The target was a DUF7674 domain-containing protein from Bacteroidota.

Target sequence: MDELNKIDYFISQSLVNLLFNMVPECRCVFKFENNFPGEVYLFMNEFASFLSGEIEKSPTSDIVNNSFAFINKIGESSNLEVINILKIGVLEILYTSKNIDRKLVSDALSEKLQKYFLDFSRSYY

Starting nanobody, numbered sequentially along the chain: QVQLQESGGGLVQAGGSLRLSCAASGNTSRIHGVGWYRQAPGKERELVASITSPGDTYYADSVKGRFTISRDNAKNTVYLQMNSLKPEDTAVYYCAASNTGLLEALATNEKLYAYWGQGTQVTVSS

Backbone model:
Amino acid sequence: MDELNKIDYFISQSLVNLLFNMVPECRCVFKFENNFPGEVYLFMNEFASFLSGEIEKSPTSDIVNNSFAFINKIGESSNLEVINILKIGVLEILYTSKNIDRKLVSDALSEKLQKYFLDFSRSYY
Amino acid sequence: QVQLQESGGGLVQAGGSLRLSCAASGNTSRIHGVGWYRQAPGKERELVASITSPGDTYYADSVKGRFTISRDNAKNTVYLQMNSLKPEDTAVYYCAASNTGLLEALATNEKLYAYWGQGTQVTVSS
């Protein structure tokens, strides 16, 4: 395994562990069968979909608050792969979710992540 | 979940044409990018073309001017029109779909394709 593949594996395991530690409620939306989750982007897409539903249902819940705490914590990373996982894995899904308020999402994000989130206006309406 | 089904593969003589179809079913509302990959025997799988929800397209250099990717939103189907086929185009062609609509990411990162079809064989005889 080359160094880039080792880094990708380590990043994936760290993000999954941190997510389940900070937002244990989201474990129920993942199938723990042999073949999934294996890819961190797909895993984060499922988390983002879960969060989108929770925002629509109860935007001030502990689940929503803890989810944004996780997002903002990993957004502090200087590692570009972590930031890409966050942008494509989570932020894009939230931006394109039809049933949630983009302002609510933007207000919950750190200043750094707000810029990434709002940049999706170049690709989506 | 999303299911992708390819069709339109087959045997064709060099210089001929084929049109591949990729029909998507299931919860397709999050699909913002679709790509066609191909894998020839003994070779690594390579991206041939991709299309995003806004309609932006990417083509590999080896197929530019000969292949055209397009979509029919009413049918949830993406097409790959393959003209001027060469024996080198012989491969299993896979449709793949992604939740991202960022073309540059789709063109460079296979990991972003969450859903894959079973593949359809294209054989171009000389």

All structures and outcomes described here were computed predictions, and no affinity was measured.

Candidate 1 combined the binder edits P54A and T100A, and predicted binding worsened. In CDR2, P54 had only grazed target S123, whereas T100 in CDR3 had packed against target I88 and hydrogen-bonded to E92. The variant could not be placed reliably. Losing the threonine hydroxyl was a plausible cause, although neither edit was tested alone.

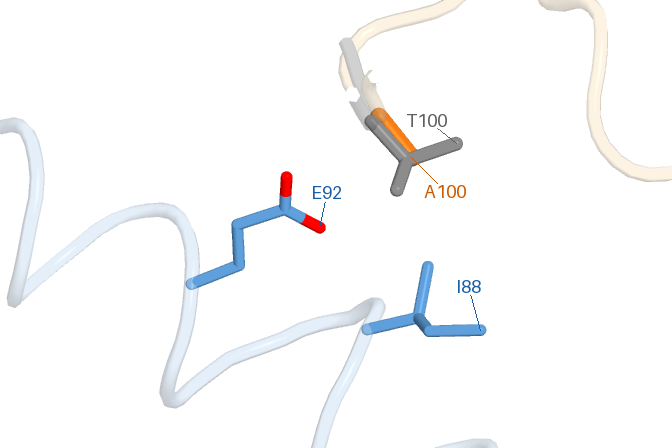
T100A is overlaid on the earlier pose, with the old side chain gray, the new one orange and target I88 and E92 blue. The close-ups each come from a single predicted structure, whose polar contacts are dashed; the description keeps to bonds found in a majority of the models.

With R30Q and L112F, candidate 2 was predicted to grip the target less well. R30 in CDR1 had formed a salt bridge with target E46 and a hydrogen bond to S49, while L112 in CDR3 had rested against target Y41 and I88. No dependable pose emerged. Removing the charge or enlarging the leucine could each have contributed.

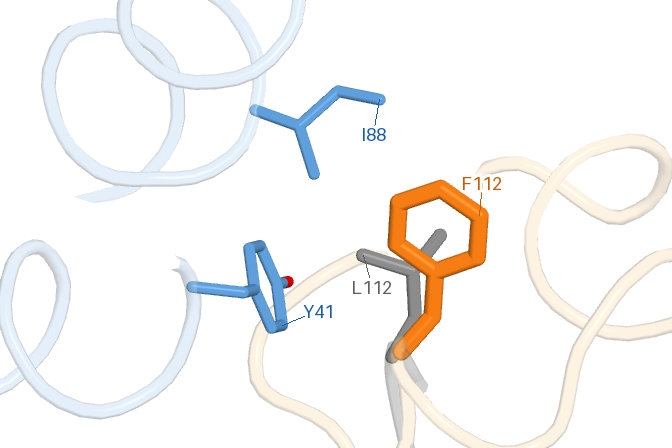
L112F is shown with target Y41 and I88.

In candidate 3, A105I made the binder inferior to the working design in predicted binding. A105 in CDR3 had lain at the edge of contact with target I88. Isoleucine offered more hydrophobic surface, but its placement was uncertain, and the contacts did not explain the decline.

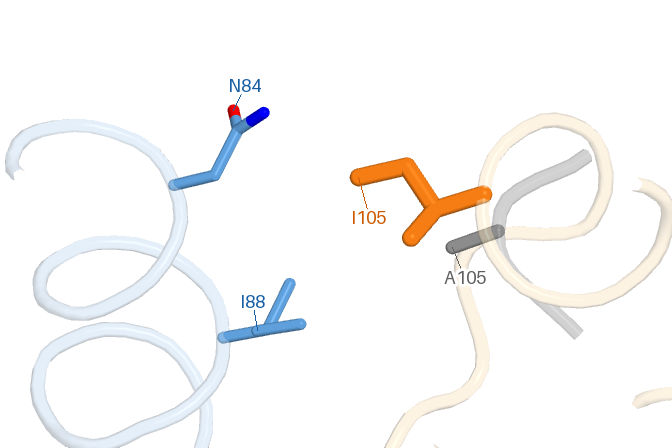
A105I is shown with target N84 and I88.

Edited by K111E and L112F, candidate 4 was expected to bind less strongly. K111 in CDR3 had only brushed target Y41, beside the packing made by binder L112. The variant had no well-defined pose. Glutamate may have been unwelcome on this acidic target, but its effect was not isolated.

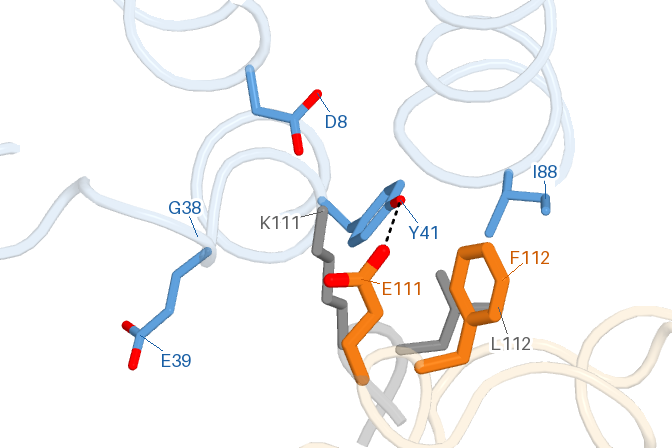
K111E and L112F are shown with target D8, E39, Y41 and I88.

Candidate 5 carried L112P, and its modelled engagement of the target waned. The leucine's contacts with target Y41 and I88 gave way to an unresolved pose. Proline has a shorter reach and restricts the backbone, either of which could have unsettled CDR3.

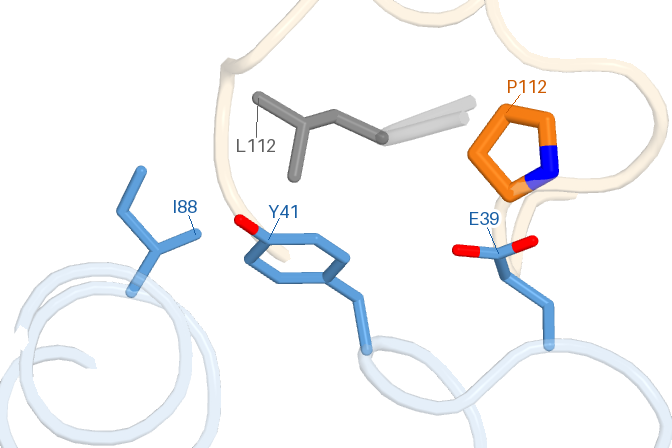
L112P is overlaid on the earlier pose beside target E39, Y41 and I88.

Following G101Y and L102K, candidate 6 was predicted to bind more weakly. In CDR3, the G101 backbone had hydrogen-bonded to target E92 and Y124, and L102 had leaned on target F120. No reliable arrangement replaced these contacts. Tyrosine may have obstructed the backbone's close approach, and lysine put a charge where a nonpolar contact had been.

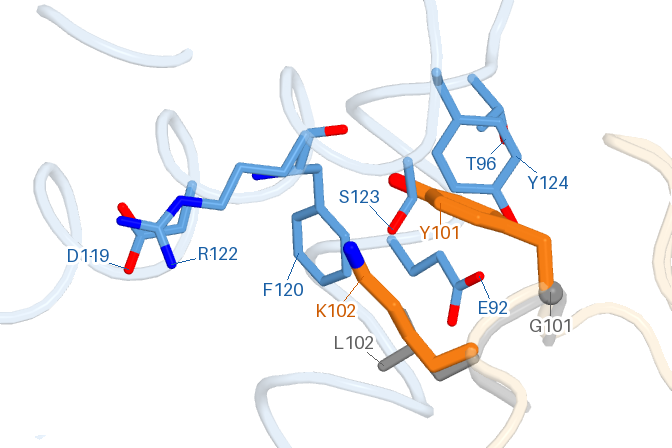
G101Y and L102K are overlaid on the earlier pose beside target E92, F120 and Y124.

In candidate 7, L112F alone left predicted binding inferior to that of the working design. Leucine had fitted against target Y41 and I88, but the phenylalanine variant could not be positioned with confidence. Since both residues are hydrophobic, shape probably mattered here, as the proline result also suggested.

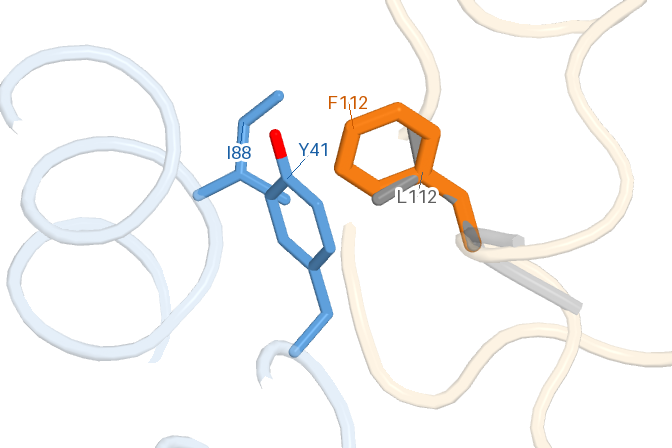
L112F is overlaid on the earlier pose beside target Y41 and I88.

With H32G and G101S, candidate 8 had a poorer predicted grip. H32 in CDR1 had packed against target Y124, which, along with E92, also bonded to the backbone of binder G101. The new pose was uncertain. Removing the histidine ring or crowding the glycine site could have weakened this shared contact.

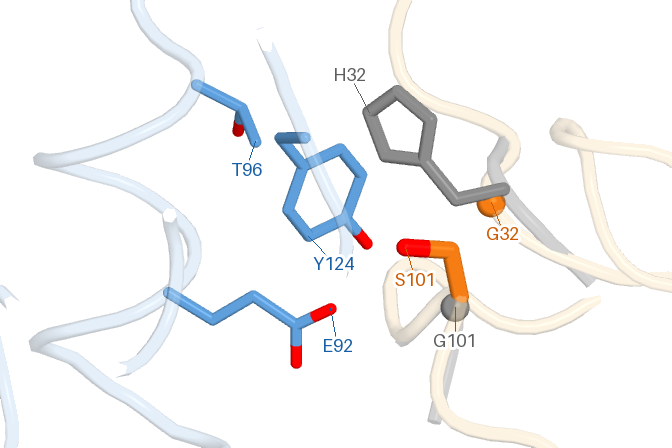
H32G and G101S are overlaid on the earlier pose beside target E92, T96 and Y124.

In candidate 9, A114F made the binder far superior to the working design in predicted binding. A114 in CDR3 had reached only target L42, whereas phenylalanine packed against both Y41 and L42. The ring probably covered hydrophobic surface that a methyl group had left exposed. This candidate replaced the starting sequence as the working design.

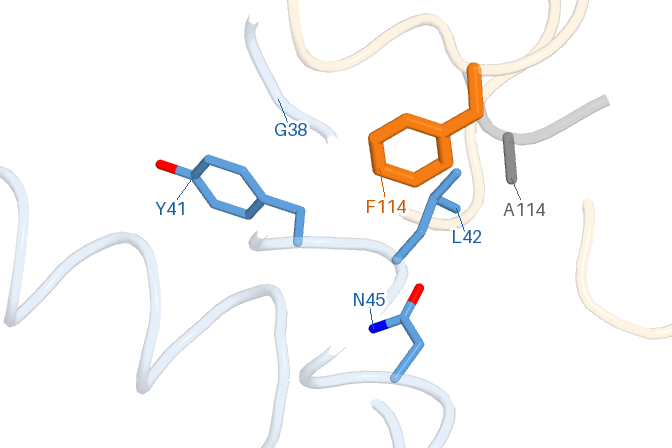
A114F is shown with target G38, Y41, L42 and N45.

Edited by T100G and L102I, candidate 10 was expected to bind far less strongly. Glycine removed the side chain that had met target I88 and E92, and isoleucine moved the branch point of the residue facing target F120. No trustworthy pose remained, and the two effects could not be separated.

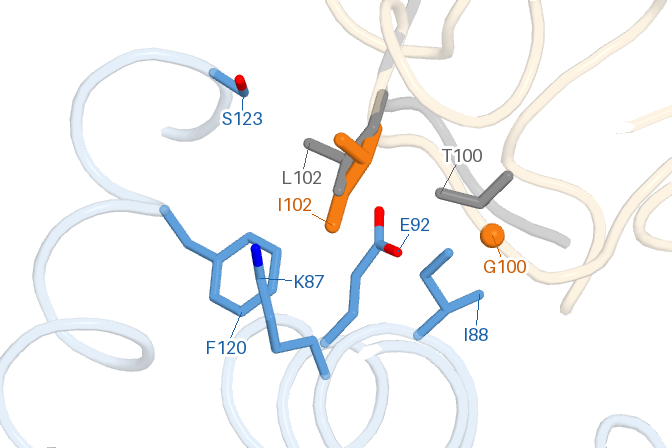
T100G and L102I are shown with target I88, E92 and F120.

Candidate 11 carried L102S, and its computed engagement fell sharply. Leucine had packed against target F120, whereas serine made only a glancing contact with target E92. This single edit suggested that position 102 needed a nonpolar side chain long enough to reach the aromatic ring.

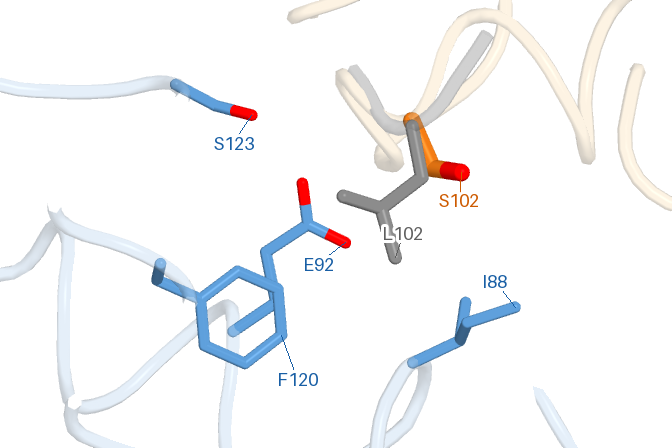
L102S is shown with target I88, E92, F120 and S123.

Following N99K and G101D, candidate 12 was predicted to bind much more weakly. N99 in CDR3 had hydrogen-bonded to target N45, and the G101 backbone to target E92 and Y124. The variant lacked a settled pose. Aspartate may have repelled E92, and lysine may have suited the largely hydrophobic surroundings of position 99 poorly.

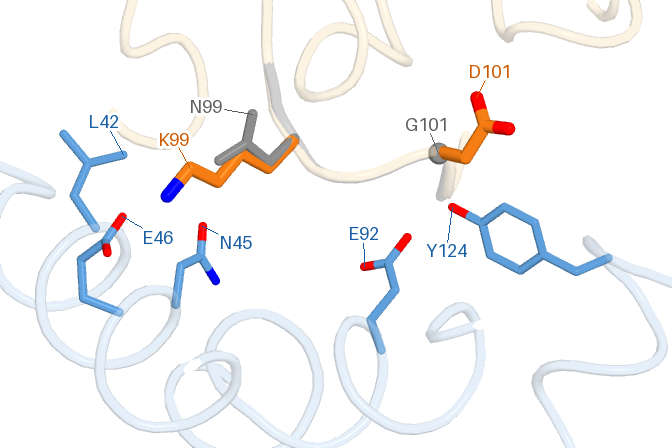
N99K and G101D are overlaid on the earlier pose beside target N45, E92 and Y124.

Candidate 13 combined N99I and L103I, and predicted binding improved. Position 99 exchanged its hydrogen bond to target N45 for packing against Y41, L42, N45 and I88. Binder residue 103, also in CDR3, made no consistent target contact before or after. Elsewhere, binder R30 gained a hydrogen bond to target N45, and binder P54 gained packing against target Y124. Better hydrophobic coverage was a plausible explanation, although neither edit was isolated. Both were carried forward.

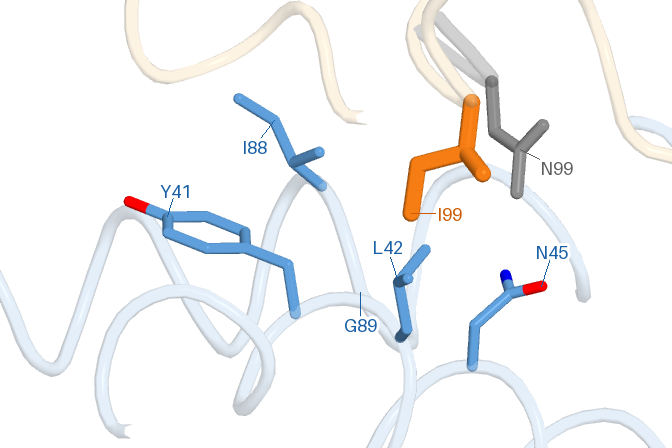
N99I is shown with target Y41, L42, N45 and I88.

With P54I and D56N in CDR2, candidate 14 was predicted to grip the target better. Proline had packed against target S123 and Y124, while isoleucine kept only S123. The faint contact at position 56 moved from target S123 to R122, and target N45 lost its hydrogen bond with binder R30 and its packing with I99. These contacts did not explain the gain. Both edits entered the working design.

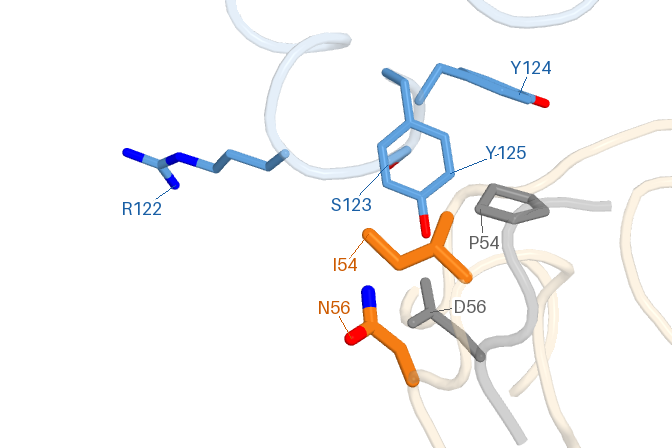
P54I and D56N are shown with target R122, S123, Y124 and Y125.

In candidate 15, F114W made the binder far inferior to the working design in modelled binding. Phenylalanine by then contacted target F36, G38, Y41 and L42, but tryptophan retained only Y41 and L42. Binder I99 also lost its packing against those two residues, and binder K111 lost a salt bridge with target E81. The larger ring probably fitted poorly and displaced neighbouring parts of CDR3.

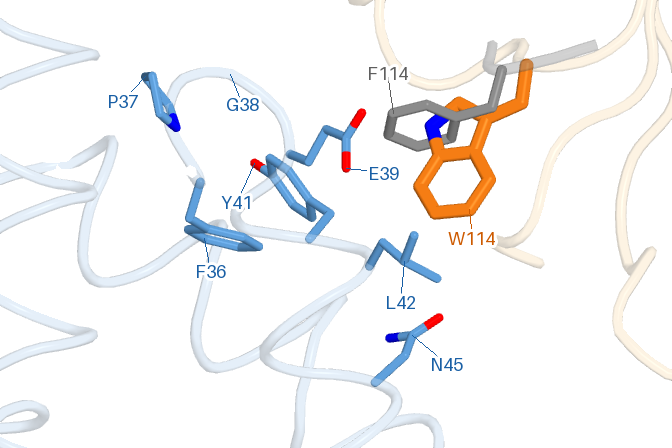
F114W is shown with target F36, G38, Y41 and L42.

Edited by R30I and I99P, candidate 16 was expected to bind much less strongly. R30 had bonded to target E46 and S49, and I99 had sat against target Y41, L42 and I88. The variant could not be placed reliably. Isoleucine could not supply arginine's polar bonds, and proline may have distorted CDR3, so either edit could have been responsible.

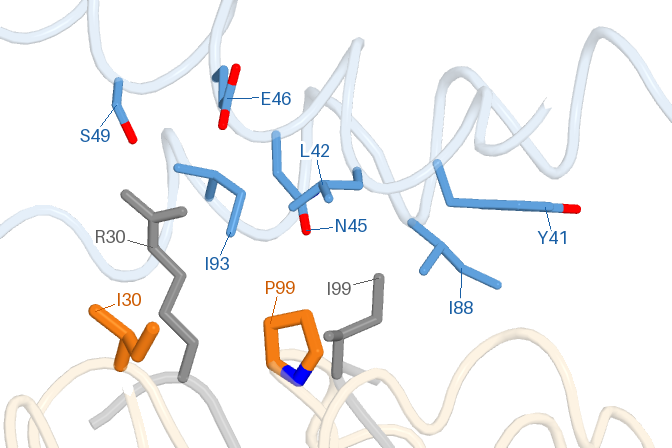
R30I and I99P are shown with target Y41, L42, E46, S49 and I88.

Candidate 17 carried F114T, and its predicted engagement waned markedly. Where phenylalanine had spanned target F36, G38, Y41 and L42, threonine made no lasting contact, and binder I99 lost its packing against target L42 and I88. Together with the alanine and tryptophan results, this suggested that phenylalanine was sized both to cover the site and to support I99.

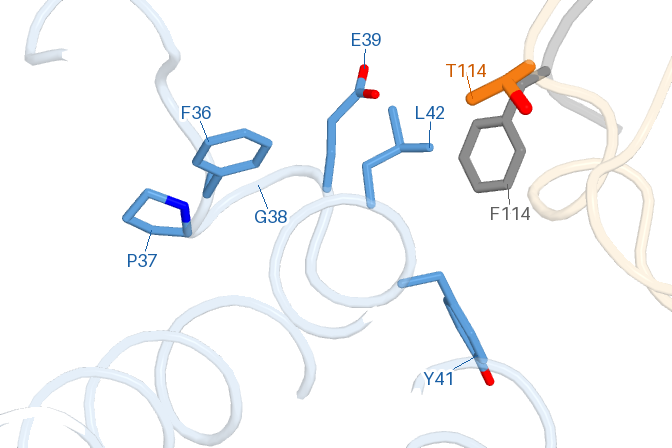
F114T is shown with target F36, G38, Y41 and L42.

The best design overall was candidate 14, carrying P54I, D56N, N99I, L103I and A114F. It was predicted to bind far better than the starting nanobody, with a confidently modelled interface.

Final sequence: QVQLQESGGGLVQAGGSLRLSCAASGNTSRIHGVGWYRQAPGKERELVASITSIGNTYYADSVKGRFTISRDNAKNTVYLQMNSLKPEDTAVYYCAASITGLIEALATNEKLYFYWGQGTQVTVSS

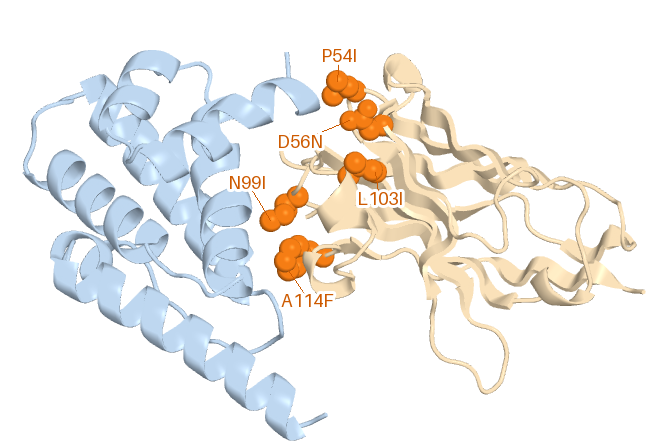
The final complex is shown with the target pale blue, the binder pale orange and side chains differing from the start as orange spheres.

The predictions favored a binder whose CDR3 covered the target's hydrophobic surface with closely fitted side chains. Single edits gave the clearest support to phenylalanine at 114 against target F36, G38, Y41 and L42, leucine at 102 against target I88 and F120, and leucine at 112 against target Y41. Isoleucine at 99, against target Y41, L42 and I88, and at 54, against target S123, were favored only within paired edits.

Around this core, the favored design paired binder R30 with target E46 and S49, and binder K111 with target D8 and E81, consistent with a preference for positive charge at both positions. It also kept the T100 hydrogen bond to target E92, the G101 backbone bonds to target E92 and Y124, and the H32 ring against target Y124. Every paired edit that altered one of these residues lowered predicted binding. The predictions also argued against alanine, threonine or tryptophan at 114, serine at 102, phenylalanine or proline at 112, and isoleucine at 105, favoring a matched shape over hydrophobic bulk alone.